Engineer: A tryptophan on a helix of our target, Symbiodinium glucoamylase, sits at the centre of the site. The target sequence is: MAGAGQLQTTPGQQGQKDRRRPDREKYREAAANRQVRLHEAAWDECIRRELAAAEAARAQKVAAGRGDSYEFSVQYATSFGQELYMVGSCEELGSWTLSRKVHMAWTDGNIWRAKLKIPLERGVIEYKYIVAQEDNCQWESGYNHRVECCTGGATLADSWGQG

The starting nanobody is: QVQLQESGGGVVGPGGSLRLACAFSGRGFSNYSMAWFRQTPGEERDFVAAIGNLLGIISYGDFVEGRFTITRDNAKNTVNLQMNFLKPEDTADYYCAARYVTRDYVGEIYWGQGTQVTVSS

Co-folded model of the target and the binder:
Amino acid sequence: MAGAGQLQTTPGQQGQKDRRRPDREKYREAAANRQVRLHEAAWDECIRRELAAAEAARAQKVAAGRGDSYEFSVQYATSFGQELYMVGSCEELGSWTLSRKVHMAWTDGNIWRAKLKIPLERGVIEYKYIVAQEDNCQWESGYNHRVECCTGGATLADSWGQG
Amino acid sequence: QVQLQESGGGVVGPGGSLRLACAFSGRGFSNYSMAWFRQTPGEERDFVAAIGNLLGIISYGDFVEGRFTITRDNAKNTVNLQMNFLKPEDTADYYCAARYVTRDYVGEIYWGQGTQVTVSS
């Protein structure tokens, strides 16, 4: 079992401190084995410190209503009247709701850009590009684009249909 | 299945430098905390350095005293240990190790095969 632990998709809880869940005997045994091996104690402490720091950082960003900066870009030649938008899984990308789609800005070379702050707690986000004009929307075909949120954010140069 | 392969070990004179590399085979390298340990015959493994997967927090064993630098490259699935100002006391087998870490789960340790570093006068 190569570290594939729990199948939770959302960051949830401080699991390392809590051993009250009924199905945690496997993790308890592994933790006990770590305690017996003294040479591994320094690495365990590093892991504990990083987990605590990551949780504190997420909490601060949530409390401040801030996130890390993400710049999205995609090259797409539109006709006059057409605009590009994004829709995605997280609240900042409209929770897959067309009425909450994010407007992109056109730049030279038919490169459409959007800049968003997305909290680290979103984890993995998925999204698609949309071409819209008045009442008509055309979703990007293919698989969703995926981004794993990280400290410092990211600059993402996507290709249409290459999710 | 996670597999780790170390390289870069060898023989060097005191004050010299070596660069160890660890190649990670498997899915999800970016979810693994990575570490280097060293071991001399008849002794326990010593912690050399670790680099986290969540924030990239780095820690070193006390004996390192600023001489070693750990780095990771998630695009290449590698971890490196740059070792400078090597001393005879640094002679050991050096092991790469990986551990899956999420907010809810800390996995078992995967160990590499080791690479020998010999610092001789």
């Amino acid at each position: 079992m190569a570290g594939a632990g729990q199948l939770q998709t959302t960051p949830g809880q401080q699991g390392q401190k809590d051993r009250r869940r009924p199905d945690r005997e496997k993790y308890r045994e592994a933790a006990a084995n770590r305690q017996v091996r003294l040479h591994e104690a320094a690495w365990d402490e590093c892991i504990r410190r990083e987990l605590a720091a990551a949780e504190a950082a997420r909490a601060q960003k949530v409390a401040a209503g801030r996130g890390d900066s993400y710049e999205f870009s995609v090259q797409y030649a539109t006709s006059f009247g057409q605009e590009l938008y994004m829709v995605g899984s997280c609240e900042e990308l409209g929770s897959w709701t067309l009425s909450r789609k994010v407007h992109m800005a056109w730049t030279d070379g038919n490169i459409w850009r959007a800049k968003l702050k997305i909290p680290l707690e979103r984890g993995v986000i998925e999204y698609k590009y949309i071409v819209a004009q008045e009442d008509n929307c055309q979703w990007e075909s293919g698989y969703n684009h995926r981004v794993e949120c990280c400290t410092g954010g990211a600059t993402l140069a996507d290709s249409w249909g290459q999710g | 299945q996670v597999q780790l392969q170390e390289s870069g070990g060898g023989v060097v004179g005191p004050g010299g430098s070596l660069r160890l590399a660890c190649a990670f085979s498997g899915r999800g390298f970016s979810n693994y905390s990575m570490a280097w340990f060293r071991q001399t015959p008849g002794e326990e493994r010593d912690f050399v350095a670790a680099i986290g997967n969540l924030l990239g927090i780095i820690s070193y064993g006390d004996f390192v005293e600023g001489r070693f630098t750990i780095t990771r490259d998630n695009a290449k699935n590698t971890v490196n240990l740059q070792m400078n100002f090597l001393k005879p006391e640094d002679t050991a087998d050096y092991y790469c190790a990986a551990r899956y870490v999420t907010r809810d789960y800390v996995g078992e340790i995967y160990w590499g095969q080791g690479t020998q570093v010999t610092v001789s006068s």

Analyst: That is target W43, surrounded by binder S33, A35, F37, F47, A50, A97, R99 and I109. Farther along the helix, target E50 hydrogen-bonds to the CDR2 backbone. Numbering is sequential along each chain. All structures and binding effects here are predicted from computer models, not measured.

Engineer: Could G52E/R103Y boost binding?

Analyst: No, it is predicted to reduce binding. Binder G52 grazes target E50, while R103 in CDR3 pairs with target E55, near the like-charged R58. The variant has no reliable pose. Acid beside acid or the lost salt bridge could be responsible.

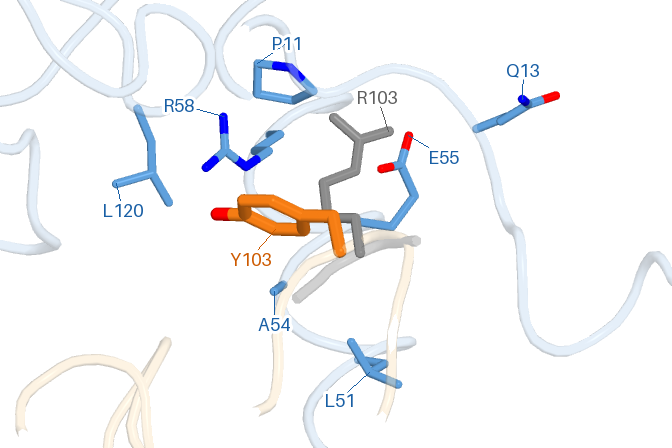
R103Y overlaid on the parent pose near target E55 and R58, with the old side chain gray, the new orange and target residues blue. Only one of the repeated predictions is pictured each time, with dashes for its possible hydrogen bonds; a bond that most other predictions lack is treated as absent in the text.

Engineer: Does N31S/I57V improve recognition?

Analyst: No, predicted recognition is about the same. Binder position 31 makes no steady contact either way. Valine at 57 keeps the packing and backbone hydrogen bond with target E50, though the pose shifts and binder L54 leaves target A54.

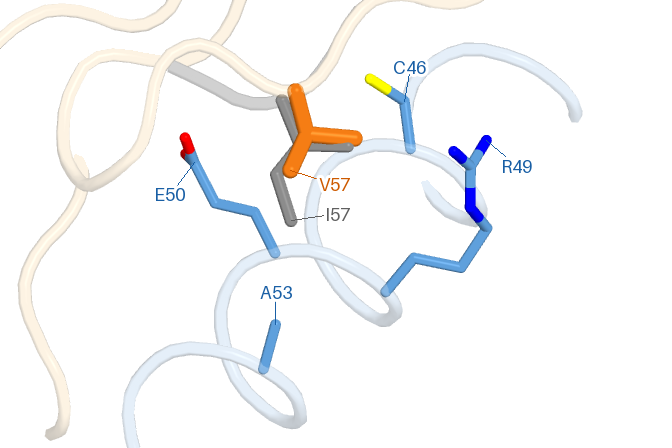
I57V near target R49, E50 and A53.

Engineer: True or false: N31Y/S59Y strengthens binding.

Analyst: False; modelled binding is essentially unchanged. The pose differs, but binder Y31 finds no steady partner, and Y59 rests against target C46 as serine does. The starting design remains the parent.

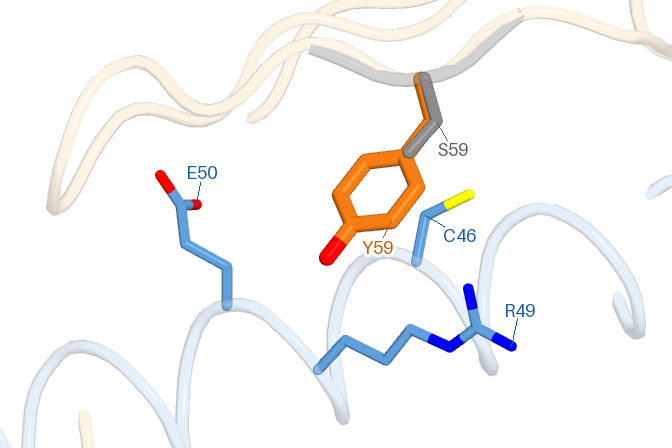
S59Y near target C46, R49 and E50, with the parent overlaid on the new pose.

Engineer: Is S33R/L54V worth synthesizing for tighter binding?

Analyst: No, it is expected to bind worse. Binder S33 in CDR1 hydrogen-bonds to target W43 and touches I47, while binder L54 covers target E50, L51 and A54. With no dependable pose, I can only infer that arginine crowds the tryptophan or valine reaches less of the helix.

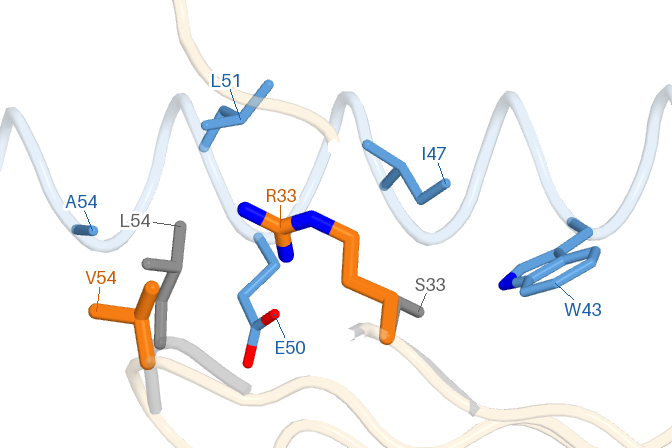
S33R/L54V overlaid near target W43, I47, E50 and L51.

Engineer: Is A35L/L54R harmful or helpful?

Analyst: Very harmful, by prediction. Binder A35 lies against target W43, where leucine may not fit, and arginine at 54 would bring charge beside the target's nonpolar L51 and A54. The variant's placement is uncertain, and either substitution could be at fault.

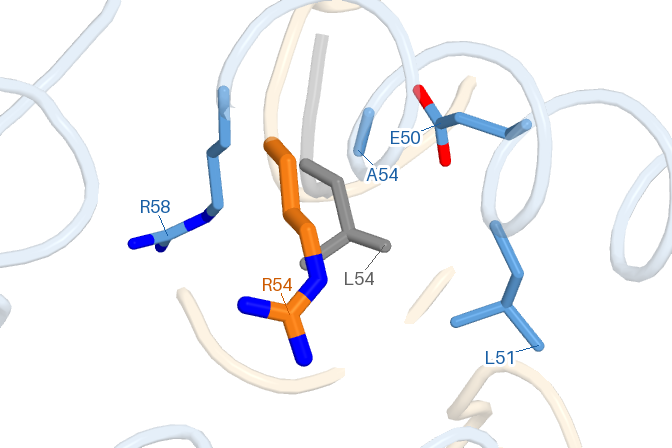
L54R overlaid near target E50, L51, A54 and R58.

Engineer: Could Y32S/G52Q tighten the grip on the target?

Analyst: No, predicted binding falls sharply, with no trustworthy pose. Binder Y32 has no steady target contact, though it might support CDR1. Glutamine at 52 adds bulk near target E50 and may disturb a loop shape that glycine allows.

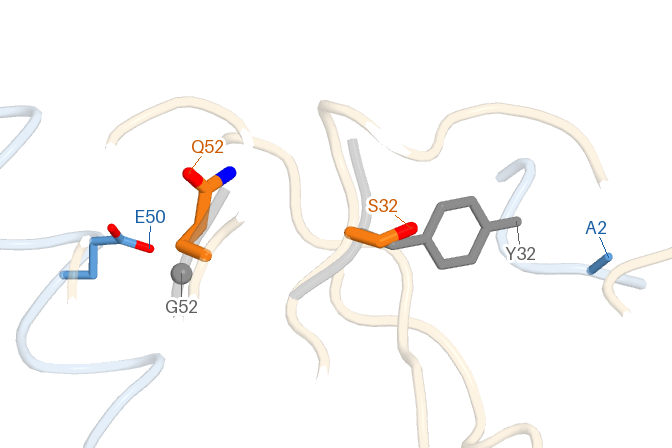
Y32S/G52Q overlaid near target A2 and E50.

Engineer: Does S33G/R99Y confer better recognition?

Analyst: No, computed recognition worsens. Both parent residues touch target W43. Glycine removes the hydroxyl beside that ring, and tyrosine cannot reproduce binder R99's salt bridge with target D44. Either loss might matter, but no clear pose emerges.

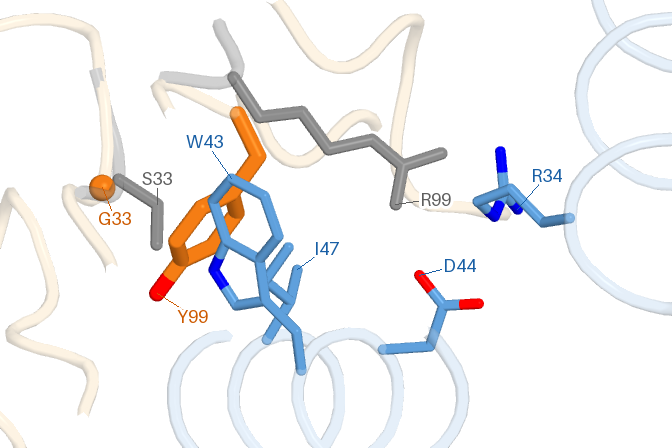
S33G/R99Y overlaid near target W43, D44 and I47.

Engineer: True or false: S33A/Y100L strengthens binding.

Analyst: False; predicted binding stays level, so the parent stays too. Binder A33 loses the hydrogen bond but still touches target W43 and I47, while L100 gains contact with target W106. In the shifted pose, binder R103 meets target R58 and binder F37 leaves target E40. The hydrogen bond may be dispensable, or the gains may offset its loss.

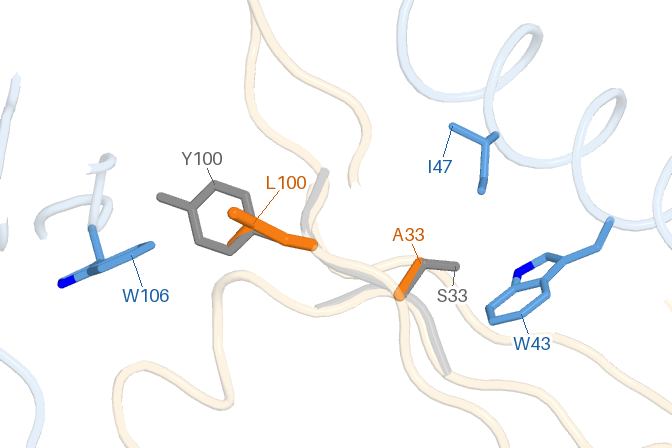
S33A/Y100L near target W43, I47 and W106, with the parent overlaid.

Engineer: Is I57S/V106L worth making for tighter binding?

Analyst: Yes, it is predicted to bind better, and it becomes the parent. Binder S57 keeps the backbone bond to target E50 and adds another hydrogen bond, as suits a hydroxyl beside a carboxylate. In CDR3, V106 sits against target I47, whereas L106 only brushes I47, R48 and L51. The pose shifts, bringing binder framework residues E44, R45 and D46 into polar contact with target R24. Neither substitution can take sole credit.

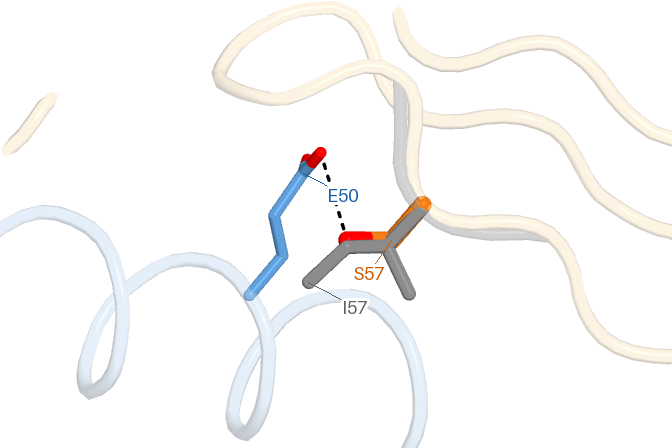
I57S beside target E50, with the earlier binder overlaid on the new pose.

Engineer: Is R99Y/Y105V harmful or helpful?

Analyst: Strongly harmful in the model, leaving no credible pose. Binder Y105 has no steady contact in the parent, whereas R99 touches target W43 and pairs with D44. Both steps containing R99Y fare badly, which suggests that charge pair matters without isolating it.

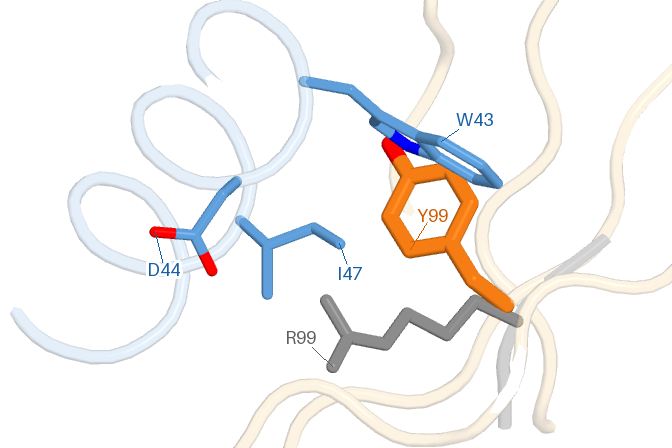
R99Y overlaid near target W43, D44 and I47.

Engineer: Could G52S/S59A boost binding?

Analyst: No, a large drop is predicted. In this parent, binder S59 touches target C46 and hydrogen-bonds to R49, and alanine lacks its hydroxyl. Even serine may also be too large at binder position 52, next to target E50. The pose is too uncertain to choose between these explanations.

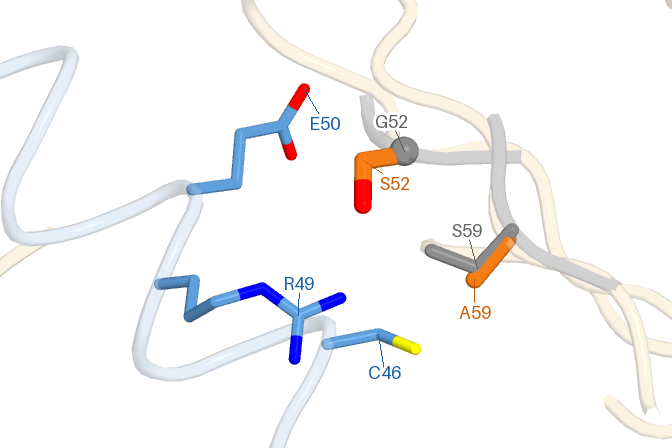
G52S/S59A overlaid near target C46, R49 and E50.

Engineer: Does G52D/I109W improve recognition?

Analyst: No, modelled recognition is far worse, with no settled placement. Aspartate at binder 52 could repel target E50. Binder I109 fits against target E40 and W43, where a bulky indole may overcrowd the interface.

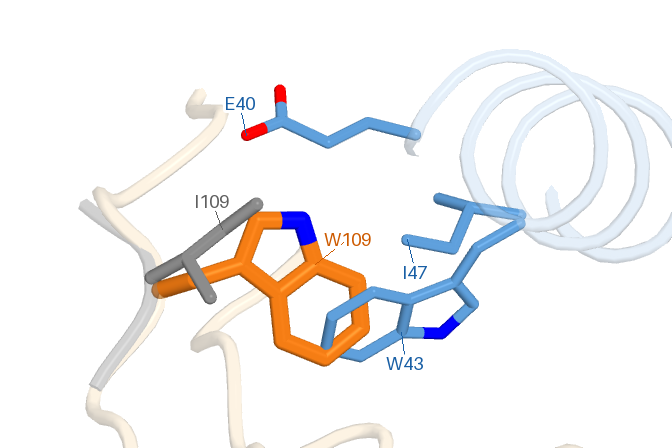
I109W overlaid near target E40, W43 and I47.

Engineer: True or false: S33V/V101L strengthens binding.

Analyst: False; predicted binding gets much weaker. Binder S33 contacts target W43 and I47, and binder V101 contacts target I47 and L51. Both replacements are larger, and valine also lacks serine's hydroxyl. Overfilling around I47 is plausible, though no reliable pose confirms it.

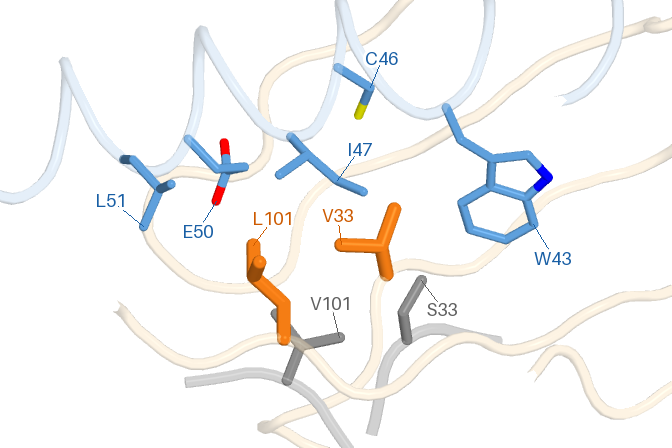
S33V/V101L near target W43, I47 and L51.

Engineer: Is Y100F/L106V worth synthesizing for tighter binding?

Analyst: No, it is expected to bind far worse. Binder position 100 has no steady contact with either ring, and V106 regains its packing against target I47. The pose shifts and the framework loses target R24. These contacts do not clearly explain so large a drop, since valine is the starting residue at 106.

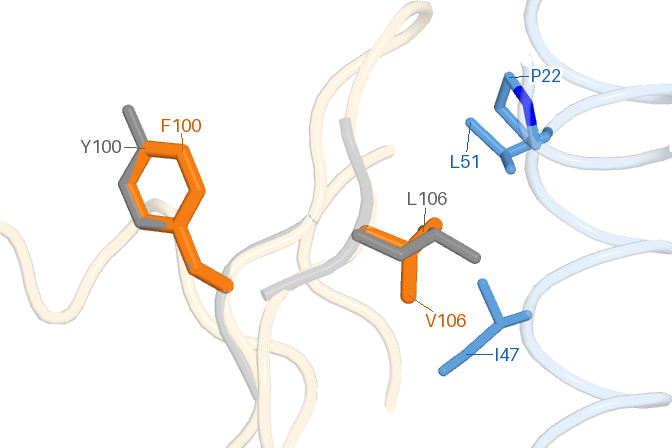
Y100F/L106V near target P22, I47 and L51, with the parent overlaid.

Engineer: Is D104N/L106I harmful or helpful?

Analyst: Helpful, by prediction, and both substitutions are kept. Binder D104 has no steady contact, but N104 hydrogen-bonds to target E83 and H103 and to the backbones of Q8, M104 and W106, while nestling against A105 and W106. A neutral amide can donate hydrogen bonds, so it plausibly suits E83 better than another acid does. Binder I106 turns leucine's glancing contacts into packing against target L7, I47 and L51, so it may contribute too.

As the pose shifts, binder R27 reaches target E134 and binder R99 reaches target I47. The contacts with target R24 vanish, so they appear not to be essential.

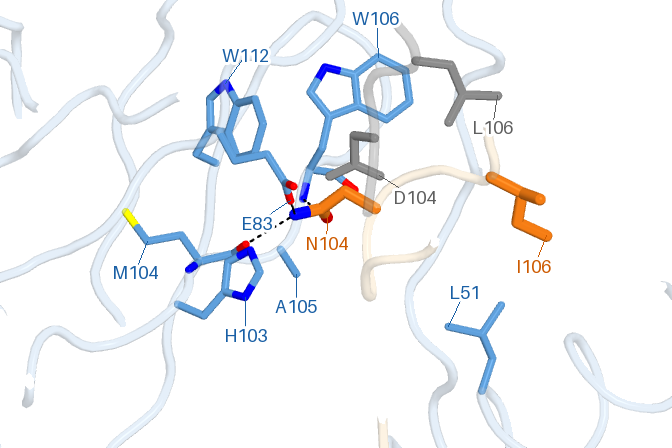
D104N/L106I near target L51, E83, H103, M104, A105 and W106.

Engineer: Which design comes out best overall?

Analyst: The one carrying I57S/D104N/V106I relative to the start. It is predicted to bind far better than the starting design, with moderate confidence in its interface. Its sequence is: QVQLQESGGGVVGPGGSLRLACAFSGRGFSNYSMAWFRQTPGEERDFVAAIGNLLGSISYGDFVEGRFTITRDNAKNTVNLQMNFLKPEDTADYYCAARYVTRNYIGEIYWGQGTQVTVSS

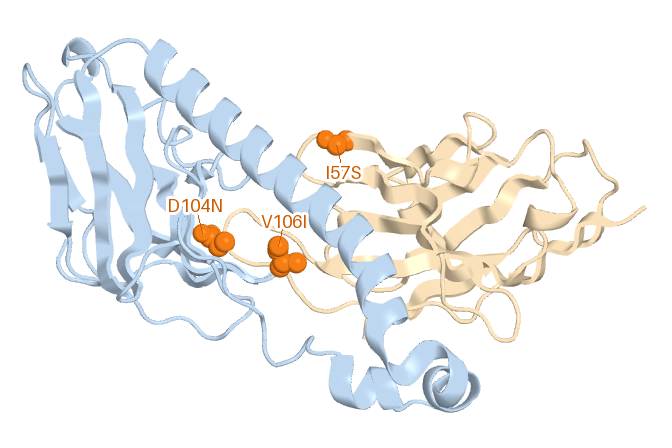
The whole final complex, with the target pale blue, the binder pale orange and side chains that differ from the start as orange spheres.

Engineer: What does this target want from a binder?

Analyst: The predictions favor a snug pocket for target W43, built from small binder residues at 33, 35 and 97, aromatic F37 and F47, aliphatic I109, and R99 pairing with target D44. They favor holding target E50 with the backbone of binder residues 54 to 57 and a hydroxyl at 57. Aliphatic binder residues at 54, 101 and 106 cover the patch around target I47 and L51, binder R103 pairs with target E55, and a neutral amide at 104 engages target E83 and H103 through W106.

They argue against replacing binder G52, adding bulk around target W43, or giving up the arginine salt bridges. Because every substitution comes paired with another, each of these preferences remains an inference.